The target was 2,3-diphosphoglycerate-dependent phosphoglycerate mutase from Gammaproteobacteria.

Target sequence: MNLWLLRHGEAEFRITTDAARNLTEDGEQEVLTTAQKLQNRPIDIILHSPYKRAIQTAMLVCRAIGYKGKIEEVDWITPEDNAQLVIKKLDNYQGKNILIVSHQPLLGILAALLTEGSPQFPLSLSTAELIHLEGEAICLAGMQVAK

Starting minibinder sequence: DDEFEFYKHQFEKLIKLYRKLIEKYKELKESEEGGSEKGKEEKERIKRRLRRYRRALKFWLRRLKRYARNEEEEEVLEKQEEELEELEKEEIDD

Co-folded model of the target and the binder:
Amino acid sequence: MNLWLLRHGEAEFRITTDAARNLTEDGEQEVLTTAQKLQNRPIDIILHSPYKRAIQTAMLVCRAIGYKGKIEEVDWITPEDNAQLVIKKLDNYQGKNILIVSHQPLLGILAALLTEGSPQFPLSLSTAELIHLEGEAICLAGMQVAK
Amino acid sequence: DDEFEFYKHQFEKLIKLYRKLIEKYKELKESEEGGSEKGKEEKERIKRRLRRYRRALKFWLRRLKRYARNEEEEEVLEKQEEELEELEKEEIDD
């Protein structure tokens, strides 16, 4: 199974709340460039955070690659959410190819847990950076970075 | 909520992957494809994953033994440890 972890594109500085920050024009372009890596990939479902920049990132990807599959907004992949809880929630999606559109520091910790089994060395992701994990199941240390 | 149950569940998933990967490695070792350049590279990738799985499983068993709160949890860990030891023997013995 495949798990793609996508950090949202570059966002504007906060004017009202953090959750309401929009992508910048450069952030939109970053996402469109990254989306090319997802062209023709067998994505079964897209999960995105309720933060506006993640919503916008997910929608840009959908338009860029013509994705017409299932999309869910979920409230357990915001920046400060617990990566262990994310792994537990992903049990409902075992066997599916999943794109997660989310944030740092969550994504870096999640990737470290799935590939190394420990949160000690979280991966660093730039805005609009995509990490592709593969494995037979989503579990601690059970996945590896795909080539 | 329960850290013991979370890691017990993760162990159950990873031990299944470990067993399947041992089987895949044995099949590749005995096949004609396993002697090719691509087959040798695949065997090395599988060996690295086997080592990673084994280390993670052992690490979690040690941590869980520290956190076992009752006889039921201790019994679960004993069964998990036996399963891991059995699989490690299979990995070595070919």
């Amino acid at each position: 199974m495949n798990l793609w972890l996508l950090r949202h594109g570059e966002a504007e500085f906060r004017i009202t709340t953090d959750a309401a920050r929009n992508l910048t024009e450069d952030g939109e372009q970053e996402v469109l460039t990254t989306a090319q890596k997802l062209q023709n990939r067998p994505i079964d479902i897209i999960l995105h955070s309720p933060y506006k920049r993640a919503i916008q990132t997910a929608m840009l990807v959908c338009r860029a690659i013509g994705y017409k599959g299932k999309i869910e907004e979920v409230d357990w992949i915001t920046p400060e959410d617990n990566a262990q809880l994310v792994i537990k929630k992903l049990d409902n999606y075992q066997g599916k190819n999943i794109l997660i559109v989310s944030h740092q520091p969550l994504l870096g910790i999640l990737a470290a847990l799935l590939t190394e089994g420990s949160p000690q060395f979280p991966l660093s992701l730039s805005t609009a950076e995509l990490i592709h994990l593969e494995g037979e199941a989503i579990c601690l240390a059970g996945m590896q970075v795909a080539k | 909520d329960d850290e013991f149950e979370f890691y017990k569940h993760q162990f159950e998933k990873l031990i299944k992957l470990y067993r399947k990967l041992i089987e895949k490695y044995k099949e590749l070792k005995e096949s004609e494809e396993g002697g090719s350049e691509k087959g040798k590279e695949e065997k090395e990738r599988i060996k690295r994953r086997l080592r990673r799985y084994r280390r993670a499983l052992k690490f979690w068993l040690r941590r869980l033994k520290r956190y076992a709160r009752n006889e039921e949890e201790e019994e679960v860990l004993e069964k998990q440890e036996e399963e891991l030891e059995e699989l490690e023997k299979e990995e070595i013995d070919d």

All structures and binding outcomes described here were predicted by computation, and none was measured in an assay.

In step 1, the F6M/R52Y variant's predicted grip on the target was far looser than that of the starting design, which remained the baseline. F6, on helix 1, had packed against target Q84 and L140, while R52, on helix 2, had hydrogen-bonded to target Q144 and the backbone of T115, A141 and M143. The variant could not be placed reliably, so its contacts and each substitution's role were unknown.

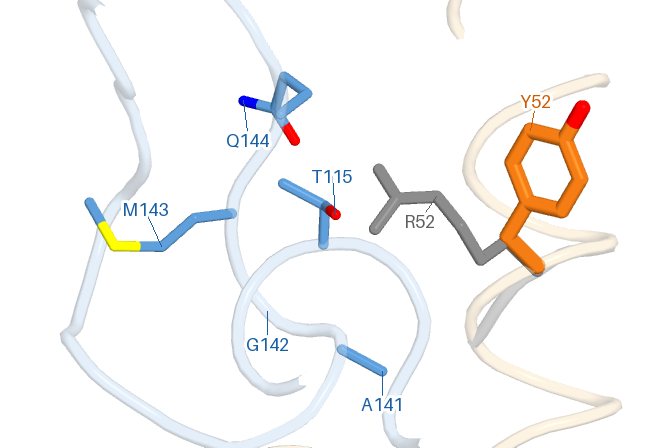
R52Y overlaid on the earlier pose near target T115, A141, M143 and Q144, with the old side chain gray, the new one orange and target residues blue. The close-ups each come from a single predicted structure, whose polar contacts are dashed; only those that persist from model to model count as bonds in the text.

In step 2, the K13R/L17F variant was predicted to bind far less tightly than the baseline and was discarded. On helix 1, R13 kept lysine's salt bridge to target D91 and reached Q94, while F17 extended the packing from target A137 to E136. Binder K20 lost its salt bridge to E136, but the contacts did not readily explain so large a decline.

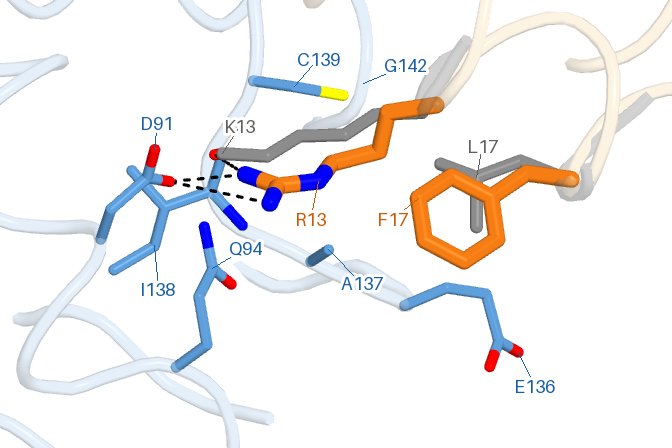
K13R and L17F with target D91, Q94, E136, A137 and C139.

Step 3 changed the binder by R52K and A56V, and predicted binding was enhanced. K52 preserved arginine's hydrogen bonds to the target backbone but released target Q144, which bonded to binder Y53 instead. Nearby on helix 2, V56 packed against target A141, which alanine had only grazed, perhaps filling a small gap. Both substitutions entered the baseline.

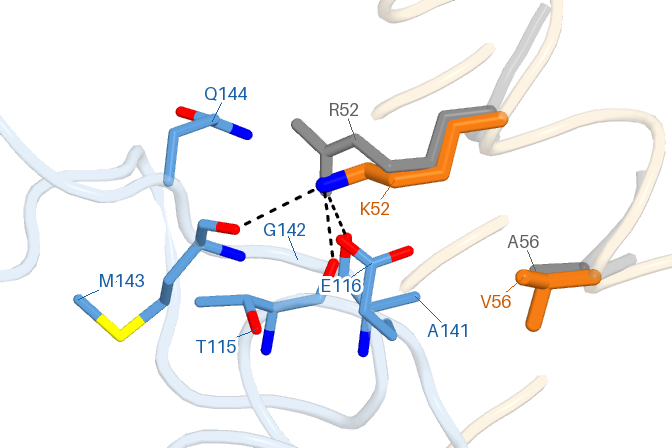
R52K and A56V with target T115, A141, M143 and Q144.

With R49K and Y53P in step 4, the modelled grip was far looser, and both were dropped. Each position lost contact with target Q144, and binder K52 no longer bonded to target A141 or M143. Proline lacks the amide hydrogen that a helix relies on and may have distorted helix 2.

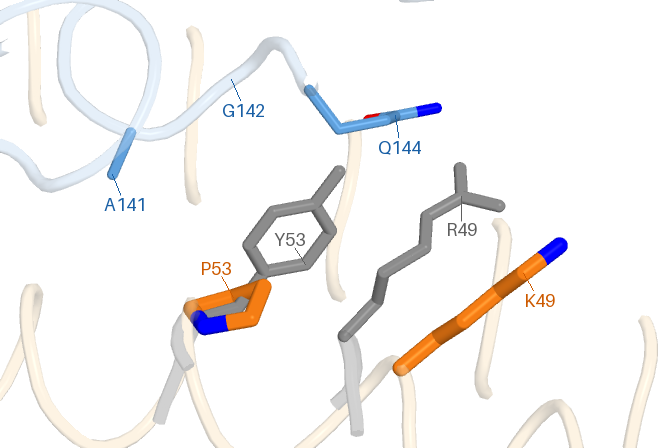
Y53P and R49K with target A141, G142 and Q144.

The K13L/L21A variant of step 5 was predicted to bind more tightly and became the baseline. L13 gave up the salt bridge to target D91 but still packed against C139, while position 21 had no lasting target contact in either form. Binder H9 gained packing against target D91, binder L14 regained target C139, and the bridge from binder K20 to target E136 returned. A nonpolar side chain may suit the C139 surface, although K13L was not tested alone.

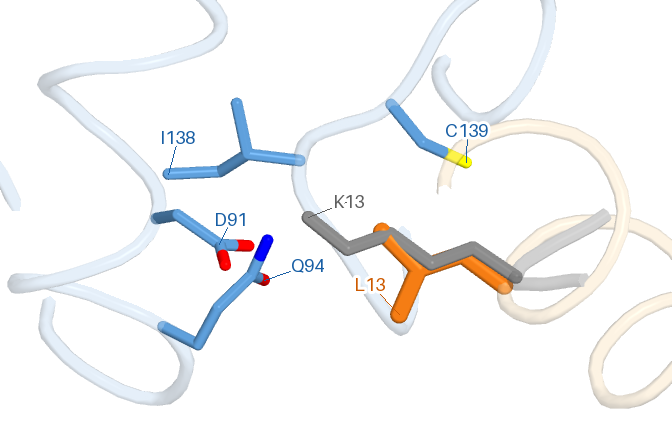
K13L with target D91, Q94, I138 and C139.

Step 6 introduced L14M and R49S, which impaired computed binding and were not kept. L14 had spanned target C139 and A141, whereas the more flexible methionine met only A141. The short S49 lost arginine's packing against target Q144. Binder Y53 and R55 also let go of target Q144 and E116, respectively.

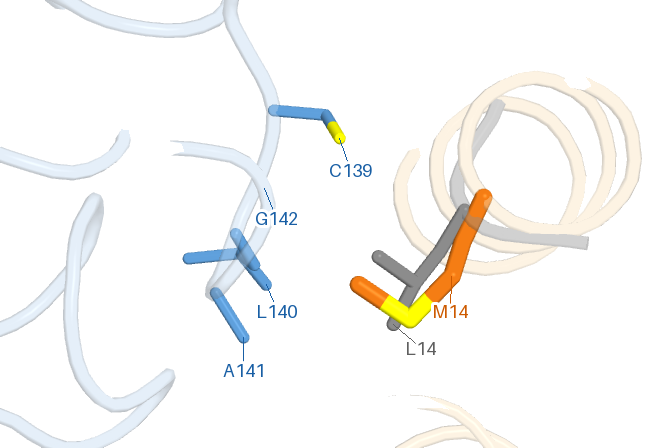
L14M with target C139, L140, A141 and G142.

In step 7, the F6V/L14A/K24R variant's predicted grip was far looser, and the baseline stood. F6 had lain against target Q84, I87, K88 and L140, but V6 met only K88 and D91. A14 lost leucine's packing, and position 24 remained uninvolved. The binder shifted, and its Y7 and Q10 left target L140, suggesting that the larger nonpolar side chains had held helix 1 in place.

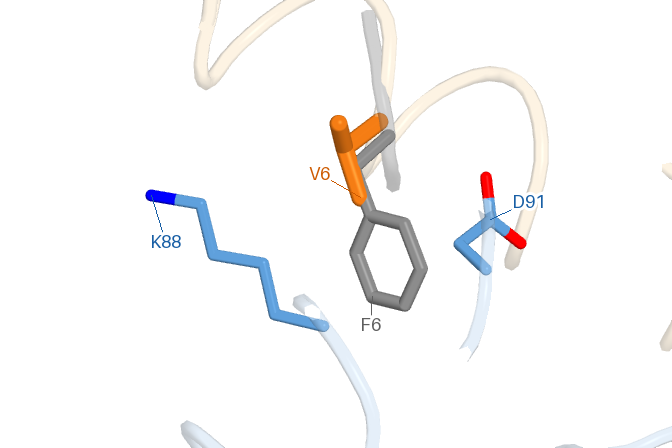
F6V with target K88 and D91, the old binder overlaid on the new pose.

The L13I/Y53E variant of step 8 was expected to bind less tightly and was set aside. I13 packed against target C139 as leucine had, but E53 lost tyrosine's hydrogen bond to target Q144. Binder R49 also left Q144 and replaced binder K20 as the salt-bridge partner of target E136. Either this rearrangement or isoleucine's different branching could have been responsible.

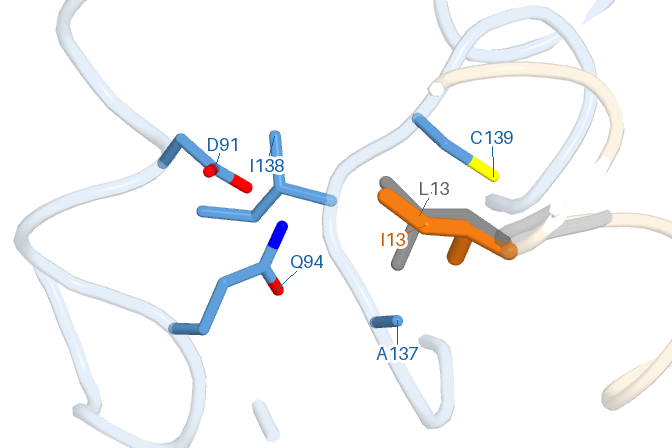
L13I with target D91, Q94 and C139.

Step 9 changed the binder by L13F and R55M, with predicted impairment, so neither was retained. F13 reached target Q94 and A137 as well as C139, but binder H9 and L14 lost their packing against target D91 and C139, possibly through crowding by the ring. The uncharged M55 could not maintain arginine's salt bridge to target E116.

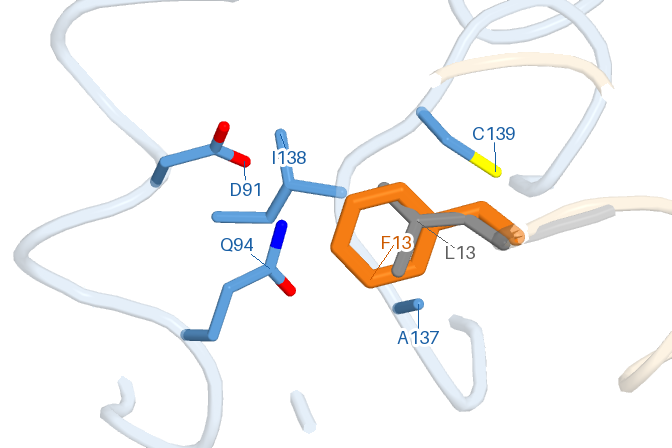
L13F with target Q94, A137 and C139.

With E3L and L14Y in step 10, the computed grip was far looser, leaving the baseline unchanged. E3 had only brushed target Q84, whereas L14 had rested against target C139 and A141. Tyrosine may have been too large there, but no dependable bound structure emerged to support that explanation.

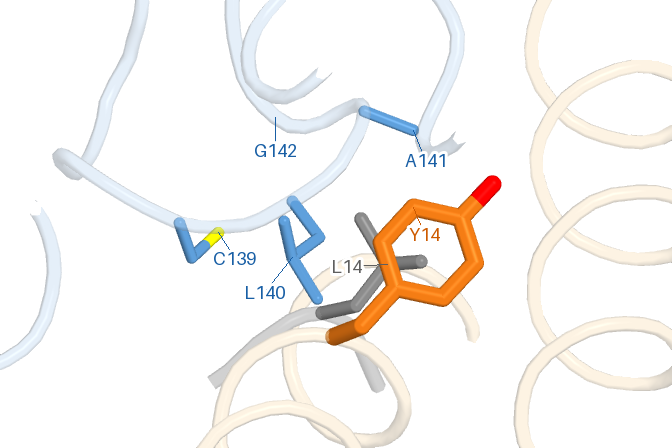
L14Y with target C139, L140, A141 and G142.

In step 11, the E3F/L14H/K20R variant was predicted to bind far less tightly and was rejected. F3 found no stable partner, and R20 preserved the salt bridge to target E136. H14 left target A141 for L140, packing against it and bonding to its backbone, while binder L17 lost target A137 and G142 and binder R49 lost target Q144. The new hydrogen bond apparently did not make up for the lost packing.

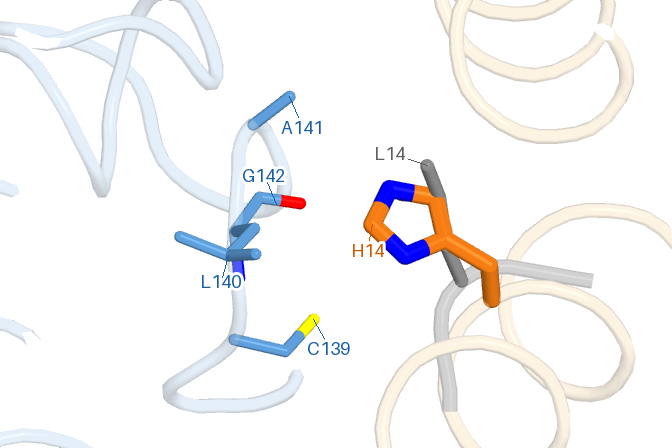
L14H with target C139, L140, A141 and G142.

Step 12 introduced D2F, L17V and E73D, which together enhanced predicted binding and were carried forward. Near the start of helix 1, F2 packed against target K88, where aspartate had made no lasting contact. V17 retained target A137 but not E136 or G142, and position 73, on helix 3, stayed out of the interface. The salt bridges from binder K20 and R55 to target E136 and E116 disappeared. An aromatic ring against lysine's aliphatic stem may have helped, but no substitution was isolated.

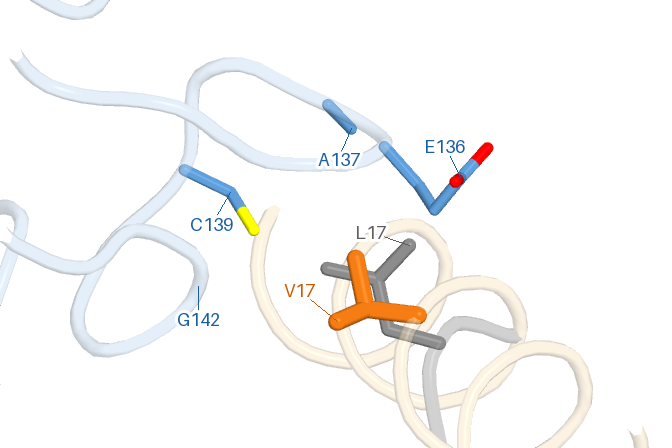
L17V with target E136, A137, C139 and G142.

In step 13, the K43M/E83D variant's modelled grip was about the same as before, and the baseline was kept. Neither position, on helices 2 and 3 respectively, engaged the target before or after. A hydrogen bond appeared between binder Y7 and target Q84 without evident benefit.

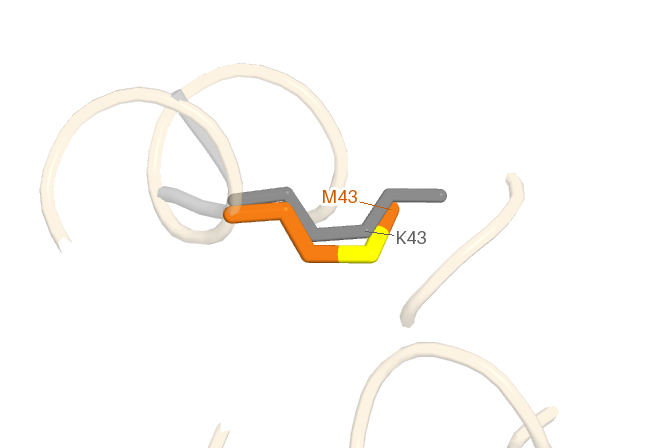
K43M, with no target residue near enough to be drawn.

The E12A/K24R variant of step 14 was predicted to bind about as tightly as the baseline and was not adopted. Both helix 1 positions lacked persistent target contacts in either form. Binder K52 lost its bond to the backbone of target M143 at no apparent cost.

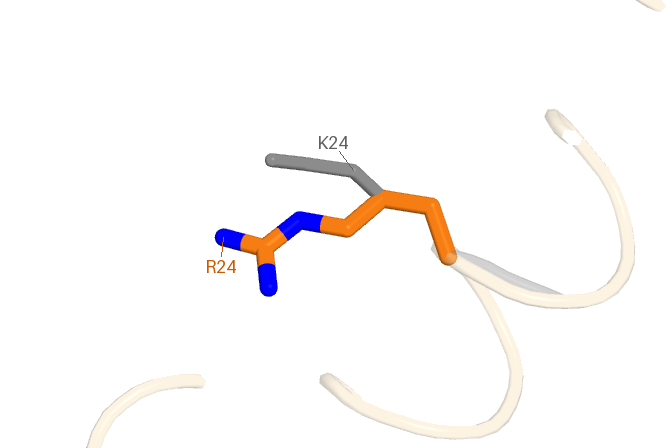
K24R, with no target residue within drawing range.

Step 15 changed the binder by L14I and R49V, greatly impairing computed binding, and both were discarded. I14 kept target C139 but lost A141, perhaps because its branch lies closer to the backbone. V49 packed against target E136 instead of Q144. Binder F2, L13 and K20 also lost their packing against target K88, C139 and E136, respectively, although binder R45 gained a salt bridge to E136.

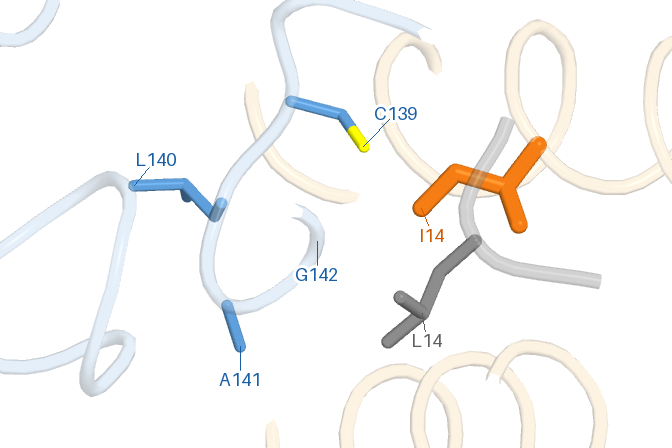
L14I with target C139, L140, A141 and G142.

With E42P and K52P in step 16, the predicted grip was looser, and the baseline stood. E42 had only skimmed target K147, but K52 had bonded to the backbone of target T115, A141 and M143. Neither proline held a target contact. Proline cannot donate such hydrogen bonds, and either substitution may also have strained helix 2.

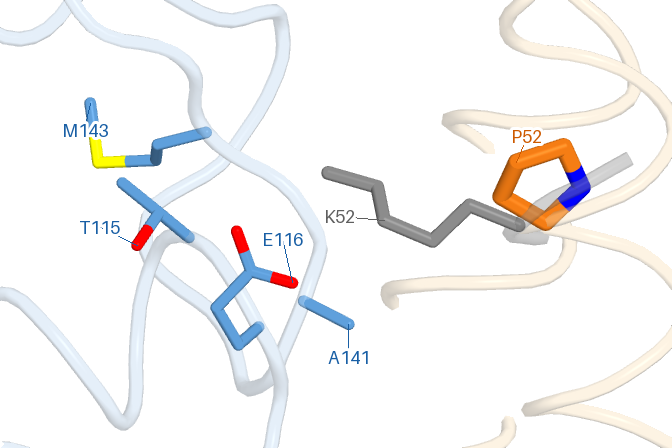
K52P with target T115, E116, A141 and M143.

The best design overall came from step 12. It carried D2F, K13L, L17V, L21A, R52K, A56V and E73D, and was predicted to bind far better than the starting design, through a confidently modelled interface.

Final sequence: DFEFEFYKHQFELLIKVYRKAIEKYKELKESEEGGSEKGKEEKERIKRRLRKYRRVLKFWLRRLKRYARNEEDEEVLEKQEEELEELEKEEIDD

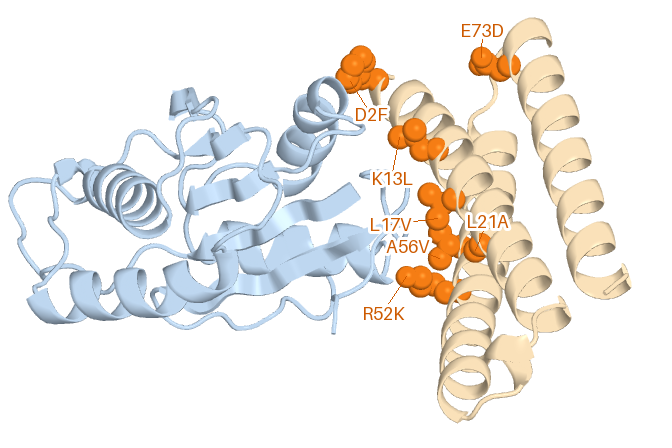
The final complex, with the target pale blue, the binder pale orange and side chains that differ from the start shown as orange spheres.

The predictions favored closely fitted, mostly nonpolar packing along the target loop from A137 to A141. Binder F6, Y7 and W60 presented aromatic rings to target L140, and binder Q10 bonded to its backbone. Binder L13 and L14 covered target C139, while compact valines at binder positions 17 and 56 met target A137 and A141. On the neighboring target helix, Q84 and I87 received binder F6, K88 received F2, and D91 hydrogen-bonded to H9. Helix 2 was best served by a long hydrogen-bond donor at position 52, reaching the backbone of target T115, A141 and M143, with binder R49 and Y53 left intact near target Q144.

The predictions disfavored every variant that replaced binder L14 or F6, put proline in helix 2, or placed phenylalanine at position 13 or 17, although these substitutions always came with others. Salt bridges to target D91, E116 and E136 appeared dispensable, and steps confined to positions outside the interface made little difference.